# Fitting a nanobody to an HNH endonuclease motif protein

How can a nanobody grip a surface that mixes greasy side chains, polar groups and exposed backbone? Nonpolar patches call for close packing, while polar atoms that give up water need new partners. That was the problem posed by this site on an HNH endonuclease signature motif containing protein from Alphaproteobacteria. All structures and binding effects described here came from predictive modelling, not from laboratory experiments.

Target sequence: MAKLTYAQVSEVLKLAPETGRLFWRKRPTHLCKDEHQAKVWNSLYAGKEALYSINSAGYRTGCIFRSQQLAHRVVWLLHSGEWPTHNIDHINGIRTDNRIANLRAVTKAENLRNRALSSKNTSGVMGVHWSAKDERWIAAIIHDGRYIHLGSFVAFDDAVAARKGGEREYGFHPNHGRPA

Starting nanobody: QVQLQESGGGLVQAGGSLTLSCAVSGLISSIYSMGWFRQAPGKEREFVAAIVVKTGMTYYTDSVKGRFTISRDNAKNTVFLQMNSLKPEDTAVYYCAARTRIRGLNVRTGYNFDYWGQGTQVTVSS

This is the structural model for those sequences.
Amino acid sequence: MAKLTYAQVSEVLKLAPETGRLFWRKRPTHLCKDEHQAKVWNSLYAGKEALYSINSAGYRTGCIFRSQQLAHRVVWLLHSGEWPTHNIDHINGIRTDNRIANLRAVTKAENLRNRALSSKNTSGVMGVHWSAKDERWIAAIIHDGRYIHLGSFVAFDDAVAARKGGEREYGFHPNHGRPA
Amino acid sequence: QVQLQESGGGLVQAGGSLTLSCAVSGLISSIYSMGWFRQAPGKEREFVAAIVVKTGMTYYTDSVKGRFTISRDNAKNTVFLQMNSLKPEDTAVYYCAARTRIRGLNVRTGYNFDYWGQGTQVTVSS
């Protein structure tokens, strides 16, 4: 399964860098089965937004030539000319905001710290996770390397509020694996 | 190491045009992107325009969109800033900058640029 190249992707997708949105170009016939398939495909998709689905982790995703791709990685490719060699971080923490100003490479050290913090996070909100056993939302924060339980809540929004309160109390920087 | 030398600055009347050039030498193959920044007296240096060498993608600050064009020649050793419809507010020292490492995609911040020219003065009279 060959990795898609910049040339292949740039031929079929256009990047709008100020919004970070990706759009299908009119597809030439040589990239389709035949002229009929090209006409049908272009009628349906040319000029339309691509890679706009949101996966379970909150990232934009979609397929290019049957290869599933993360939109922020494709933005990196179309902007820089090369696939990213590290994970990409969203500076403002909004995983669907793929403006080039909002994307940076995460170092191996930062990536390891981020994985430790998010290993049990299923909610998409840092420090808030669902406990299926307790049927409650758990809010927590790490301060000086120690886990601090901020509470458990029936309502998700209450757990998020508790987390935000903990961030203010302990001076937490949300970018311990994500820049602000 | 990369060296940058700007040229093309000068005095021009409002509504006029100038083309700035930035000659690039040294380890040119390491350059990821090139940019133009400007600094007016008493103000912080601000982003004007950038181009990604490999893709040709271009970026502009809002106040110059439609008036300024960043480009590079076919030999790719010279970067240009075509400045049209110049205004007195465009008066500044203009700096060419080069970026050789991709730590983030933000081309608008001078922090991401590793090499700088010495600057060329552009003065737009009313």

Residues are numbered sequentially along each chain, not by an antibody scheme. The site centred on the target helix carrying Trp76, His79 and Ser80, flanked by Leu15 and Pro17 and by a strand running from Leu103 to Ala105. Each candidate was made from, and compared with, the best design so far, called the parent.

## 1. Thr55Ile and Leu105Phe

Binder Thr55, in CDR2, touched target Tyr6, His79 and Ser80 and hydrogen-bonded to the His79 backbone. Binder Leu105, in CDR3, lay against target Trp76, His79, Ile100 and Leu103, pairing backbones with the last.

The candidate came out far behind in the prediction, with no reliable pose. Losing threonine's hydroxyl or crowding the leucine site could each have been responsible.

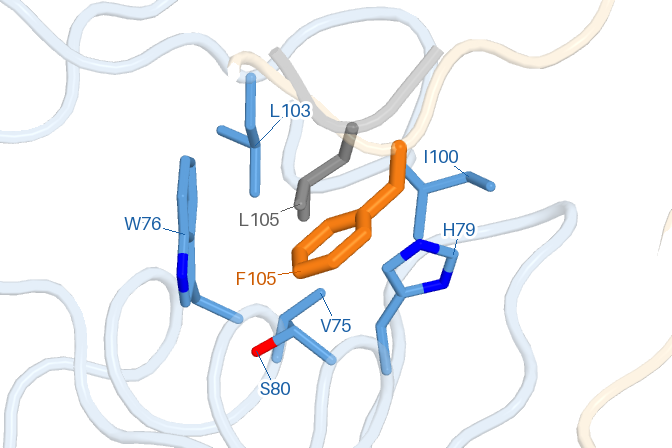
Leu105Phe laid onto the parent's pose near target Trp76, His79, Ile100 and Leu103, with the old side chain gray, the new one orange and target residues blue. In every panel, a dashed line is a polar contact in that particular model; the description keeps to bonds found in a majority of the models.

## 2. Met57Phe

In CDR2, the binder's Met57 rested on target Leu15 and Pro17.

This candidate came out far ahead in the prediction and became the parent. Phenylalanine kept those contacts and also reached target His79, while binder Arg103 gained a salt bridge to target Glu110. A broad, rigid ring probably covered this patch better than flexible methionine.

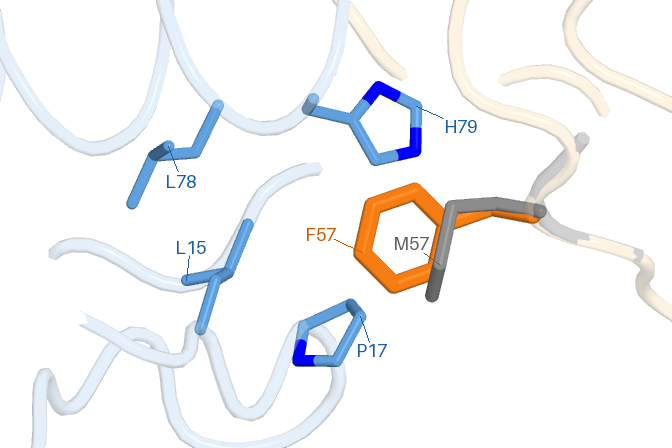
Met57Phe near target Leu15, Pro17 and His79, with the old binder laid onto the new pose.

## 3. Val52Ser and Asn106His

Binder Val52, in CDR2, touched target His79, and Asn106, in CDR3, touched target Ala101.

The prediction put the pair far behind, without a trustworthy placement. Serine offers less nonpolar surface than valine, and histidine needs more room than asparagine, but their effects could not be separated.

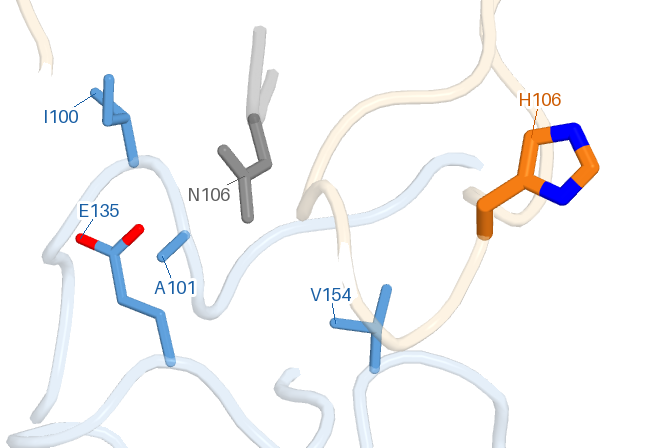
Asn106His laid onto the parent's pose near target Ile100 and Ala101.

## 4. Lys54His and Arg108Tyr

Both binder residues formed salt bridges: Lys54, in CDR2, with target Glu82, and Arg108, in CDR3, with target Glu18.

Together the mutations came out far behind in the prediction, and the pose was uncertain. Removing positive charges opposite these glutamates may have cost the attraction they supplied.

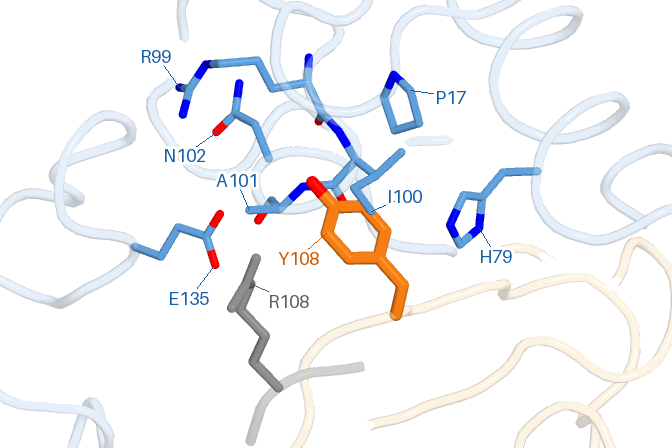
Arg108Tyr laid onto the parent's pose near target Pro17, Arg99 and Ile100.

## 5. Tyr32Asn and Ile102Leu

The binder's Tyr32, in CDR1, hydrogen-bonded to target His79 and leaned on Ser80. Its Ile102, in CDR3, touched target Trp76.

The candidate came out ahead in the prediction, and both mutations were carried forward. Asn32 hydrogen-bonded to the backbone of target Ser80, and Leu102 spread across target Trp76, Ser80 and Glu82. Binder Leu105 also reached target Val75, although the salt bridge to target Glu110 disappeared. A compact amide and a differently branched hydrophobe may have fitted the helix end better, but neither was tested alone.

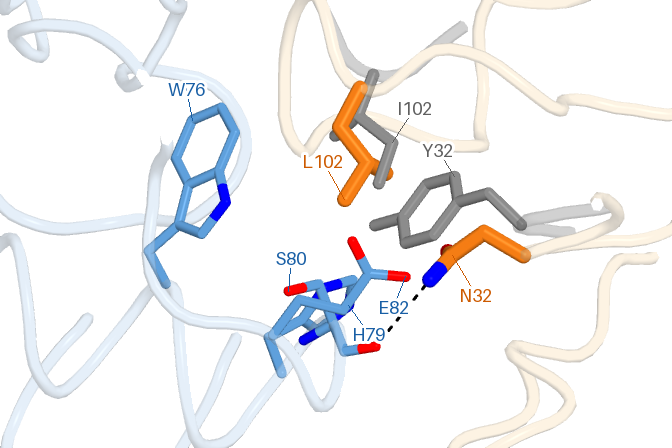
Ile102Leu and Tyr32Asn with target Trp76, His79, Ser80 and Glu82.

## 6. Leu105Phe

Binder Leu105 now nestled among target Val75, Trp76, His79, Ile100 and Leu103, still pairing backbones with Leu103.

Phenylalanine came out far behind in the prediction. It touched target Trp76, His79, Ser80 and Ile100 but lost Val75, Leu103 and the backbone bond. Binder Tyr59 and Leu102 lost contacts too. The ring was probably too bulky to sit as deeply as leucine.

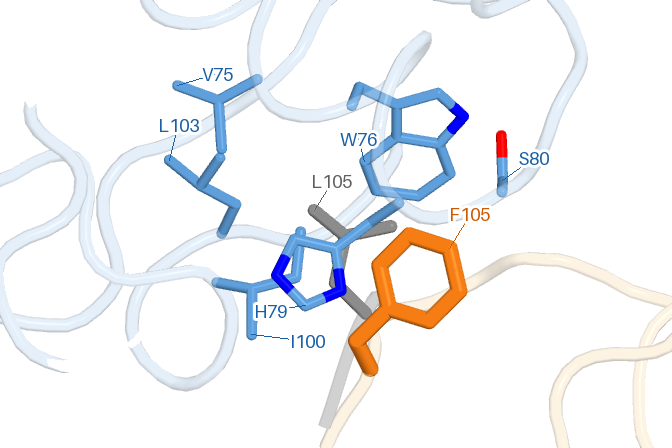
Leu105Phe with target Val75, Trp76, His79, Ser80, Ile100 and Leu103.

## 7. Leu105Ala

Here the same binder leucine, seated between the target's helix and strand, was cut back to a methyl group.

In the prediction, alanine finished far behind. It only grazed target Arg104, the backbone bond was gone, and binder Tyr59 left target Pro17. Taken with phenylalanine, this suggested a pocket that needed filling but had little room to spare.

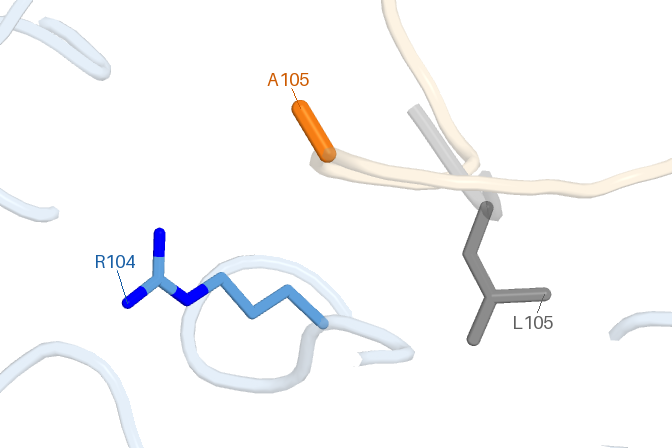
Leu105Ala near target Arg104, with the old binder laid onto the new pose.

## 8. Lys54Gln and Phe57Asn

In this parent, binder Lys54 only brushed target Ser80 and Gly81, while Phe57 covered target Leu15, Pro17 and His79.

The pair came out far behind in the prediction and yielded no dependable pose. Replacing a well-packed ring with a small amide seemed the likelier cause, although the lost charge may have contributed.

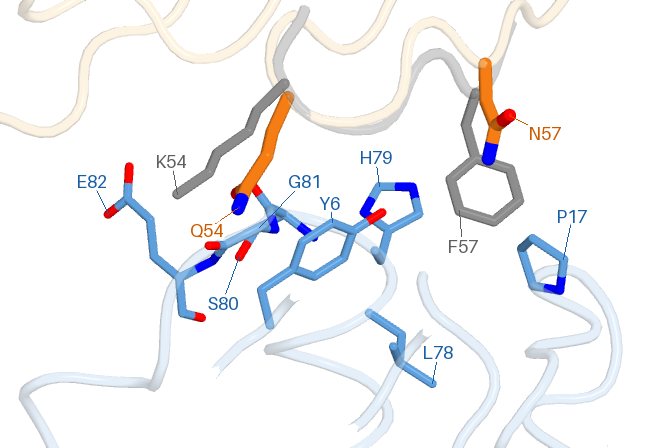
Phe57Asn and Lys54Gln laid onto the parent's pose near target Pro17, His79, Ser80 and Gly81.

## 9. Phe57Ser

This mutation changed only the binder ring that lay on target Leu15, Pro17 and His79.

Serine came out behind in the prediction, making no consistent contact. Binder Arg99 and the Leu105 backbone gained hydrogen bonds to target His79, while binder Thr55 stopped packing against it and Leu105 left target Val75. The new bonds apparently could not replace the lost nonpolar cover.

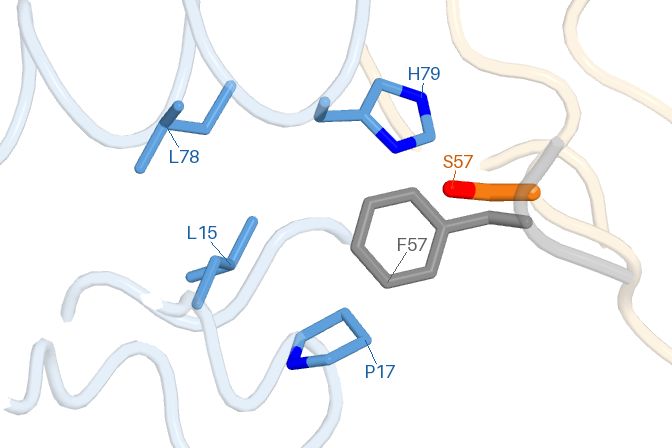
Phe57Ser with target Leu15, Pro17, Leu78 and His79.

## 10. Tyr59Lys and Arg103Ser

Binder Tyr59, in CDR2, touched target Pro17, His79 and Ile100 and hydrogen-bonded to His79. Binder Arg103, in CDR3, paired backbones with target Ala105.

The prediction left this candidate far behind, with no convincing pose. Serine could in principle keep a backbone bond, so trading tyrosine's ring for a charged chain was the stronger suspect, though unproven.

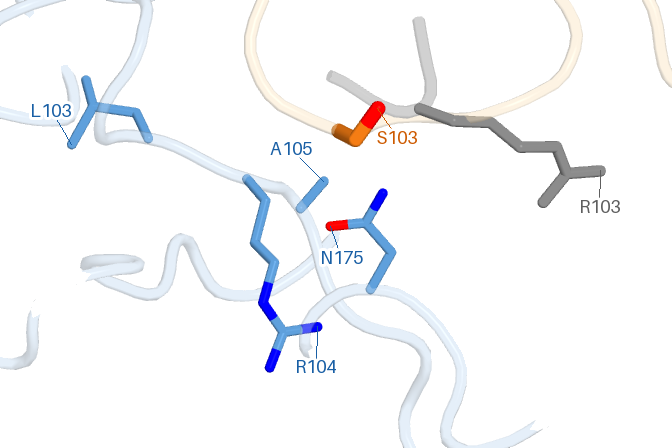
Arg103Ser near target Leu103, Arg104 and Ala105.

## 11. Leu102Phe and Arg108Tyr

The binder's Leu102 lay on target Trp76, Ser80 and Glu82, and its Arg108 formed a salt bridge with target Glu18.

This combination came out far behind in the prediction, and the pose shifted. Phe102 touched target Trp76, His79, Ser80 and Ile100, while Tyr108 merely skimmed target Arg168. New contacts appeared elsewhere, but binder Val52 left target His79, and Tyr59 left target Pro17 and Ile100. Added bulk, the lost salt bridge or both may have displaced the nanobody.

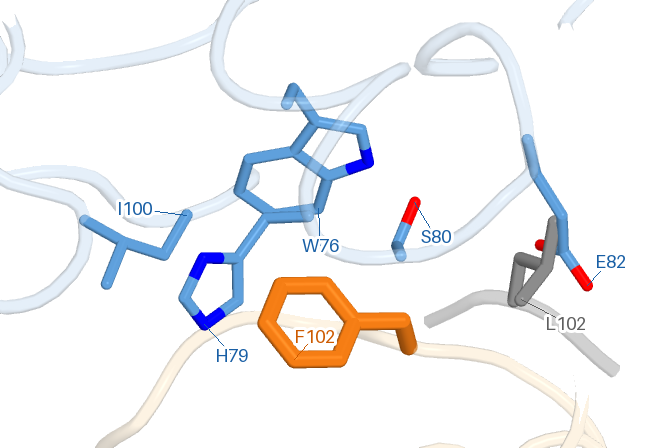
Leu102Phe with target Trp76, His79, Ser80, Glu82 and Ile100.

## 12. Phe57Glu and Gly104Arg

Binder Phe57 covered target Leu15, Pro17 and His79. Binder Gly104, in CDR3, lightly touched target Trp76, Leu103, Arg104 and Ala105.

With both changed, the candidate fell far behind in the prediction and could not be placed reliably. Glutamate would put charge on a largely nonpolar patch, and arginine would add bulk near the target's own Arg104. Either might have been enough.

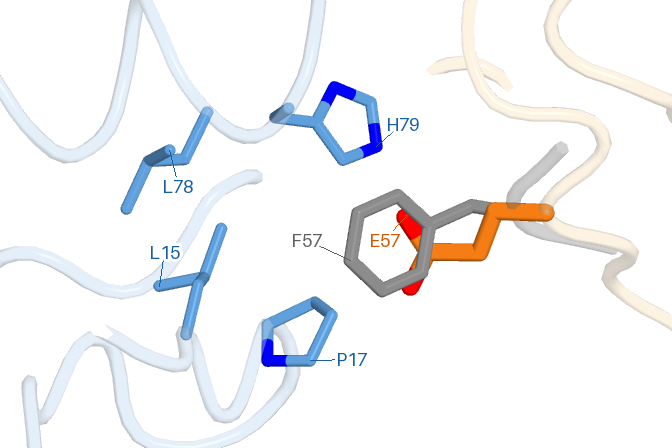
Phe57Glu laid onto the parent's pose near target Leu15, Pro17 and His79.

## 13. Tyr59Met and Arg103Asn

Binder Tyr59 spanned target Pro17, His79 and Ile100, with a hydrogen bond to His79, while Arg103 held target Ala105 through its backbone.

The candidate came out far behind in the prediction. Asn103 kept the backbone bond, but Met59 retained only packing against His79. Binder Asn32, Leu105 and Asn106 also lost contacts. This pointed toward tyrosine's ring and hydroxyl, without excluding a role for the charge at binder position 103.

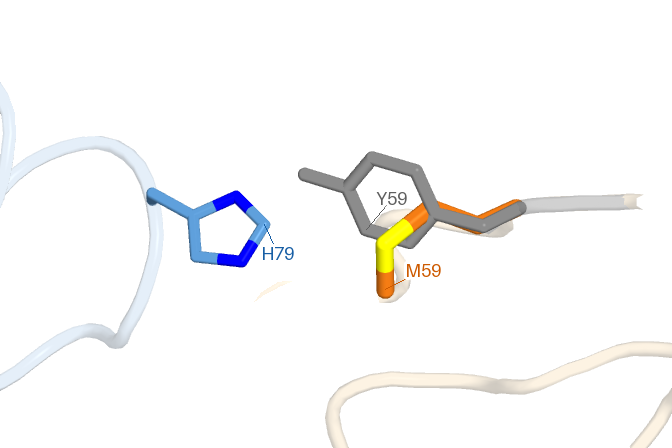
Tyr59Met near target His79, with the old binder laid onto the new pose.

## 14. Gly104Lys and Leu105Asn

Binder Gly104 skimmed the target's strand and Trp76, while neighbouring Leu105 filled the pocket beside them.

These mutations came out far behind in the prediction, leaving the pose unresolved. Asparagine is close to leucine in size, but burying its amide in a greasy pocket would probably be costly. Lysine may have added crowding.

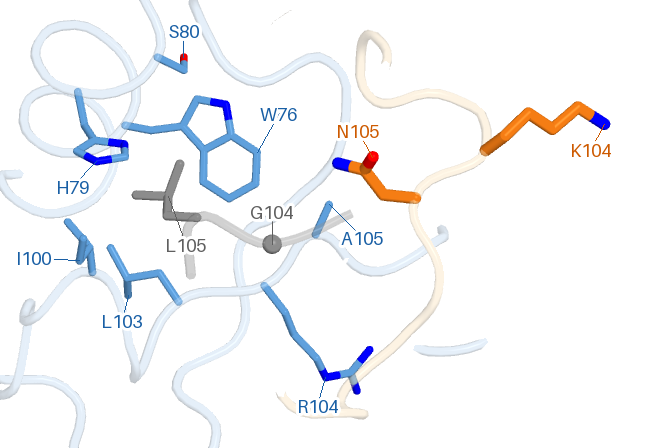
Leu105Asn and Gly104Lys laid onto the parent's pose near target Trp76, Ile100, Leu103 and Arg104.

## 15. Gly104Glu

This time binder Gly104, with its light contacts to target Trp76 and Leu103 through Ala105, was changed alone.

Glutamate landed far behind in the prediction and found no lasting partner. The pose moved, binder Asn32 lost its bond to target Ser80, and Tyr59 stopped packing on target His79 and Ile100. Since candidates with either charge here fared poorly, glycine's small size or backbone freedom probably mattered.

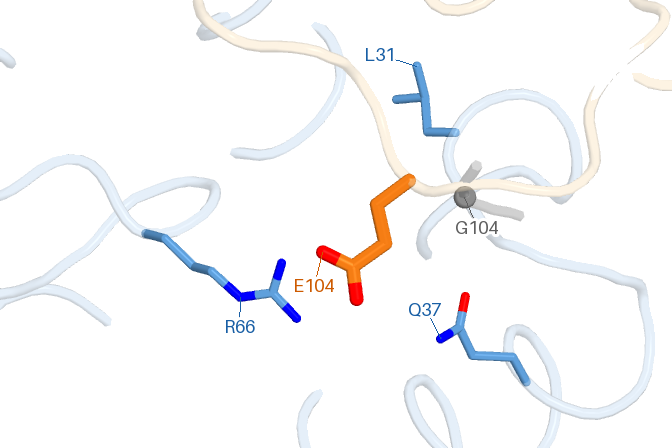
Gly104Glu near target Leu31, Gln37 and Arg66, with the old binder laid onto the new pose.

## 16. Thr55Asp and Arg108Ser

Binder Thr55 touched target Tyr6, His79 and Ser80 and bonded to the His79 backbone. Binder Arg108 paired with target Glu18.

The candidate came out far behind in the prediction, with no credible pose. A charged aspartate cannot donate a side-chain hydrogen bond as threonine can, and serine cannot form a salt bridge, so either loss could have counted.

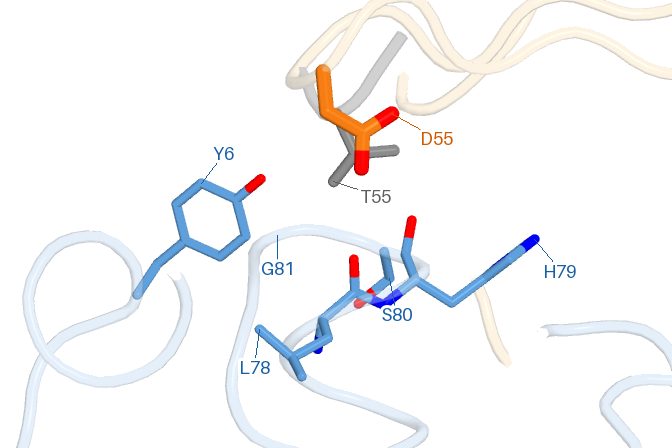
Thr55Asp laid onto the parent's pose near target Tyr6, His79 and Ser80.

## 17. Thr58Ile and Arg103Lys

Binder Thr58, in CDR2, had no regular contact with the target, and Arg103 paired backbones with target Ala105.

The prediction placed this pair ahead, making it the new parent. Ile58 likewise made no regular contact, and Lys103 preserved the backbone bond and positive charge. The contacts did not explain the gain, and neither mutation could be credited separately.

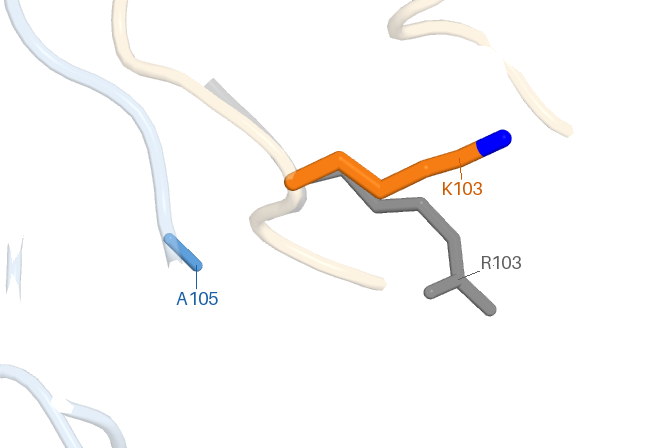
Arg103Lys beside target Ala105.

## 18. Phe57Leu and Asn106Ser

Binder Phe57 lay across target Leu15, Pro17 and His79, and Asn106 touched target Ala101.

This candidate came out behind in the prediction. Leu57 reached only His79, while Ser106 formed a backbone bond with target Ile100. Other contacts appeared around target His79 and Ser80, but binder Leu102 left target Glu82. Leucine was plausibly too short to span the patch, although serine's share was unknown.

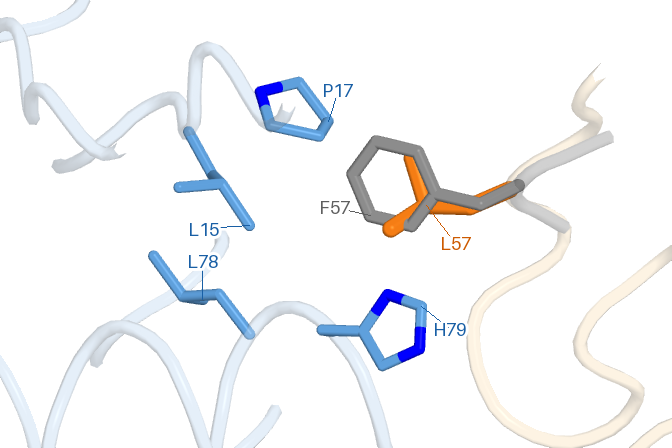
Phe57Leu with target Leu15, Pro17, Leu78 and His79.

## What this target wants from a binder

Candidate 17 was the best overall, carrying Tyr32Asn, Met57Phe, Thr58Ile, Ile102Leu and Arg103Lys. It came out far ahead of the starting nanobody in the prediction, with a confidently modelled interface.

Final nanobody: QVQLQESGGGLVQAGGSLTLSCAVSGLISSINSMGWFRQAPGKEREFVAAIVVKTGFIYYTDSVKGRFTISRDNAKNTVFLQMNSLKPEDTAVYYCAARTRLKGLNVRTGYNFDYWGQGTQVTVSS

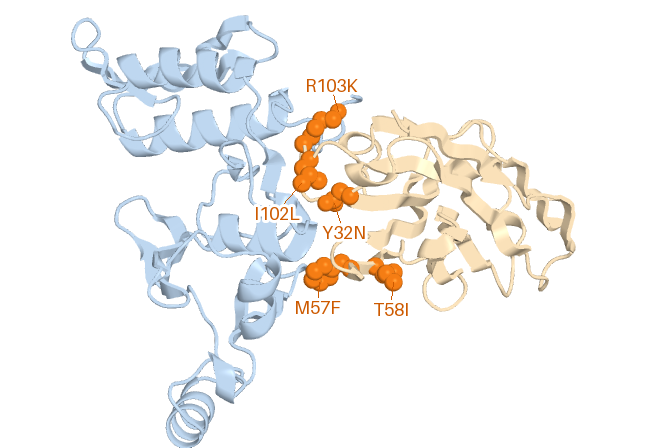
The final complex, with the target pale blue, the binder pale orange and side chains that differ from the start as orange spheres.

Single mutations gave the clearest lessons. The predictions favored an aromatic ring at binder position 57 over target Leu15, Pro17 and His79, a medium-sized leucine at 105 in the pocket between helix and strand, and glycine at 104. Backbone bonds from binder positions 103 and 105 held CDR3 against the target's strand.

Paired mutations gave more tentative support to the rest. The favored design surrounded target His79 with binder Val52, Thr55 and Tyr59, the latter two adding hydrogen bonds. It placed Asn32 and Leu102 by target Ser80, Asn106 against target Ala101, and the positive Arg108 opposite target Glu18.

The predictions argued against small or polar residues at binder position 57, a much larger or smaller residue at 105, and charged side chains at 104. Extra hydrogen bonds elsewhere did not rescue candidates that gave up the central nonpolar packing.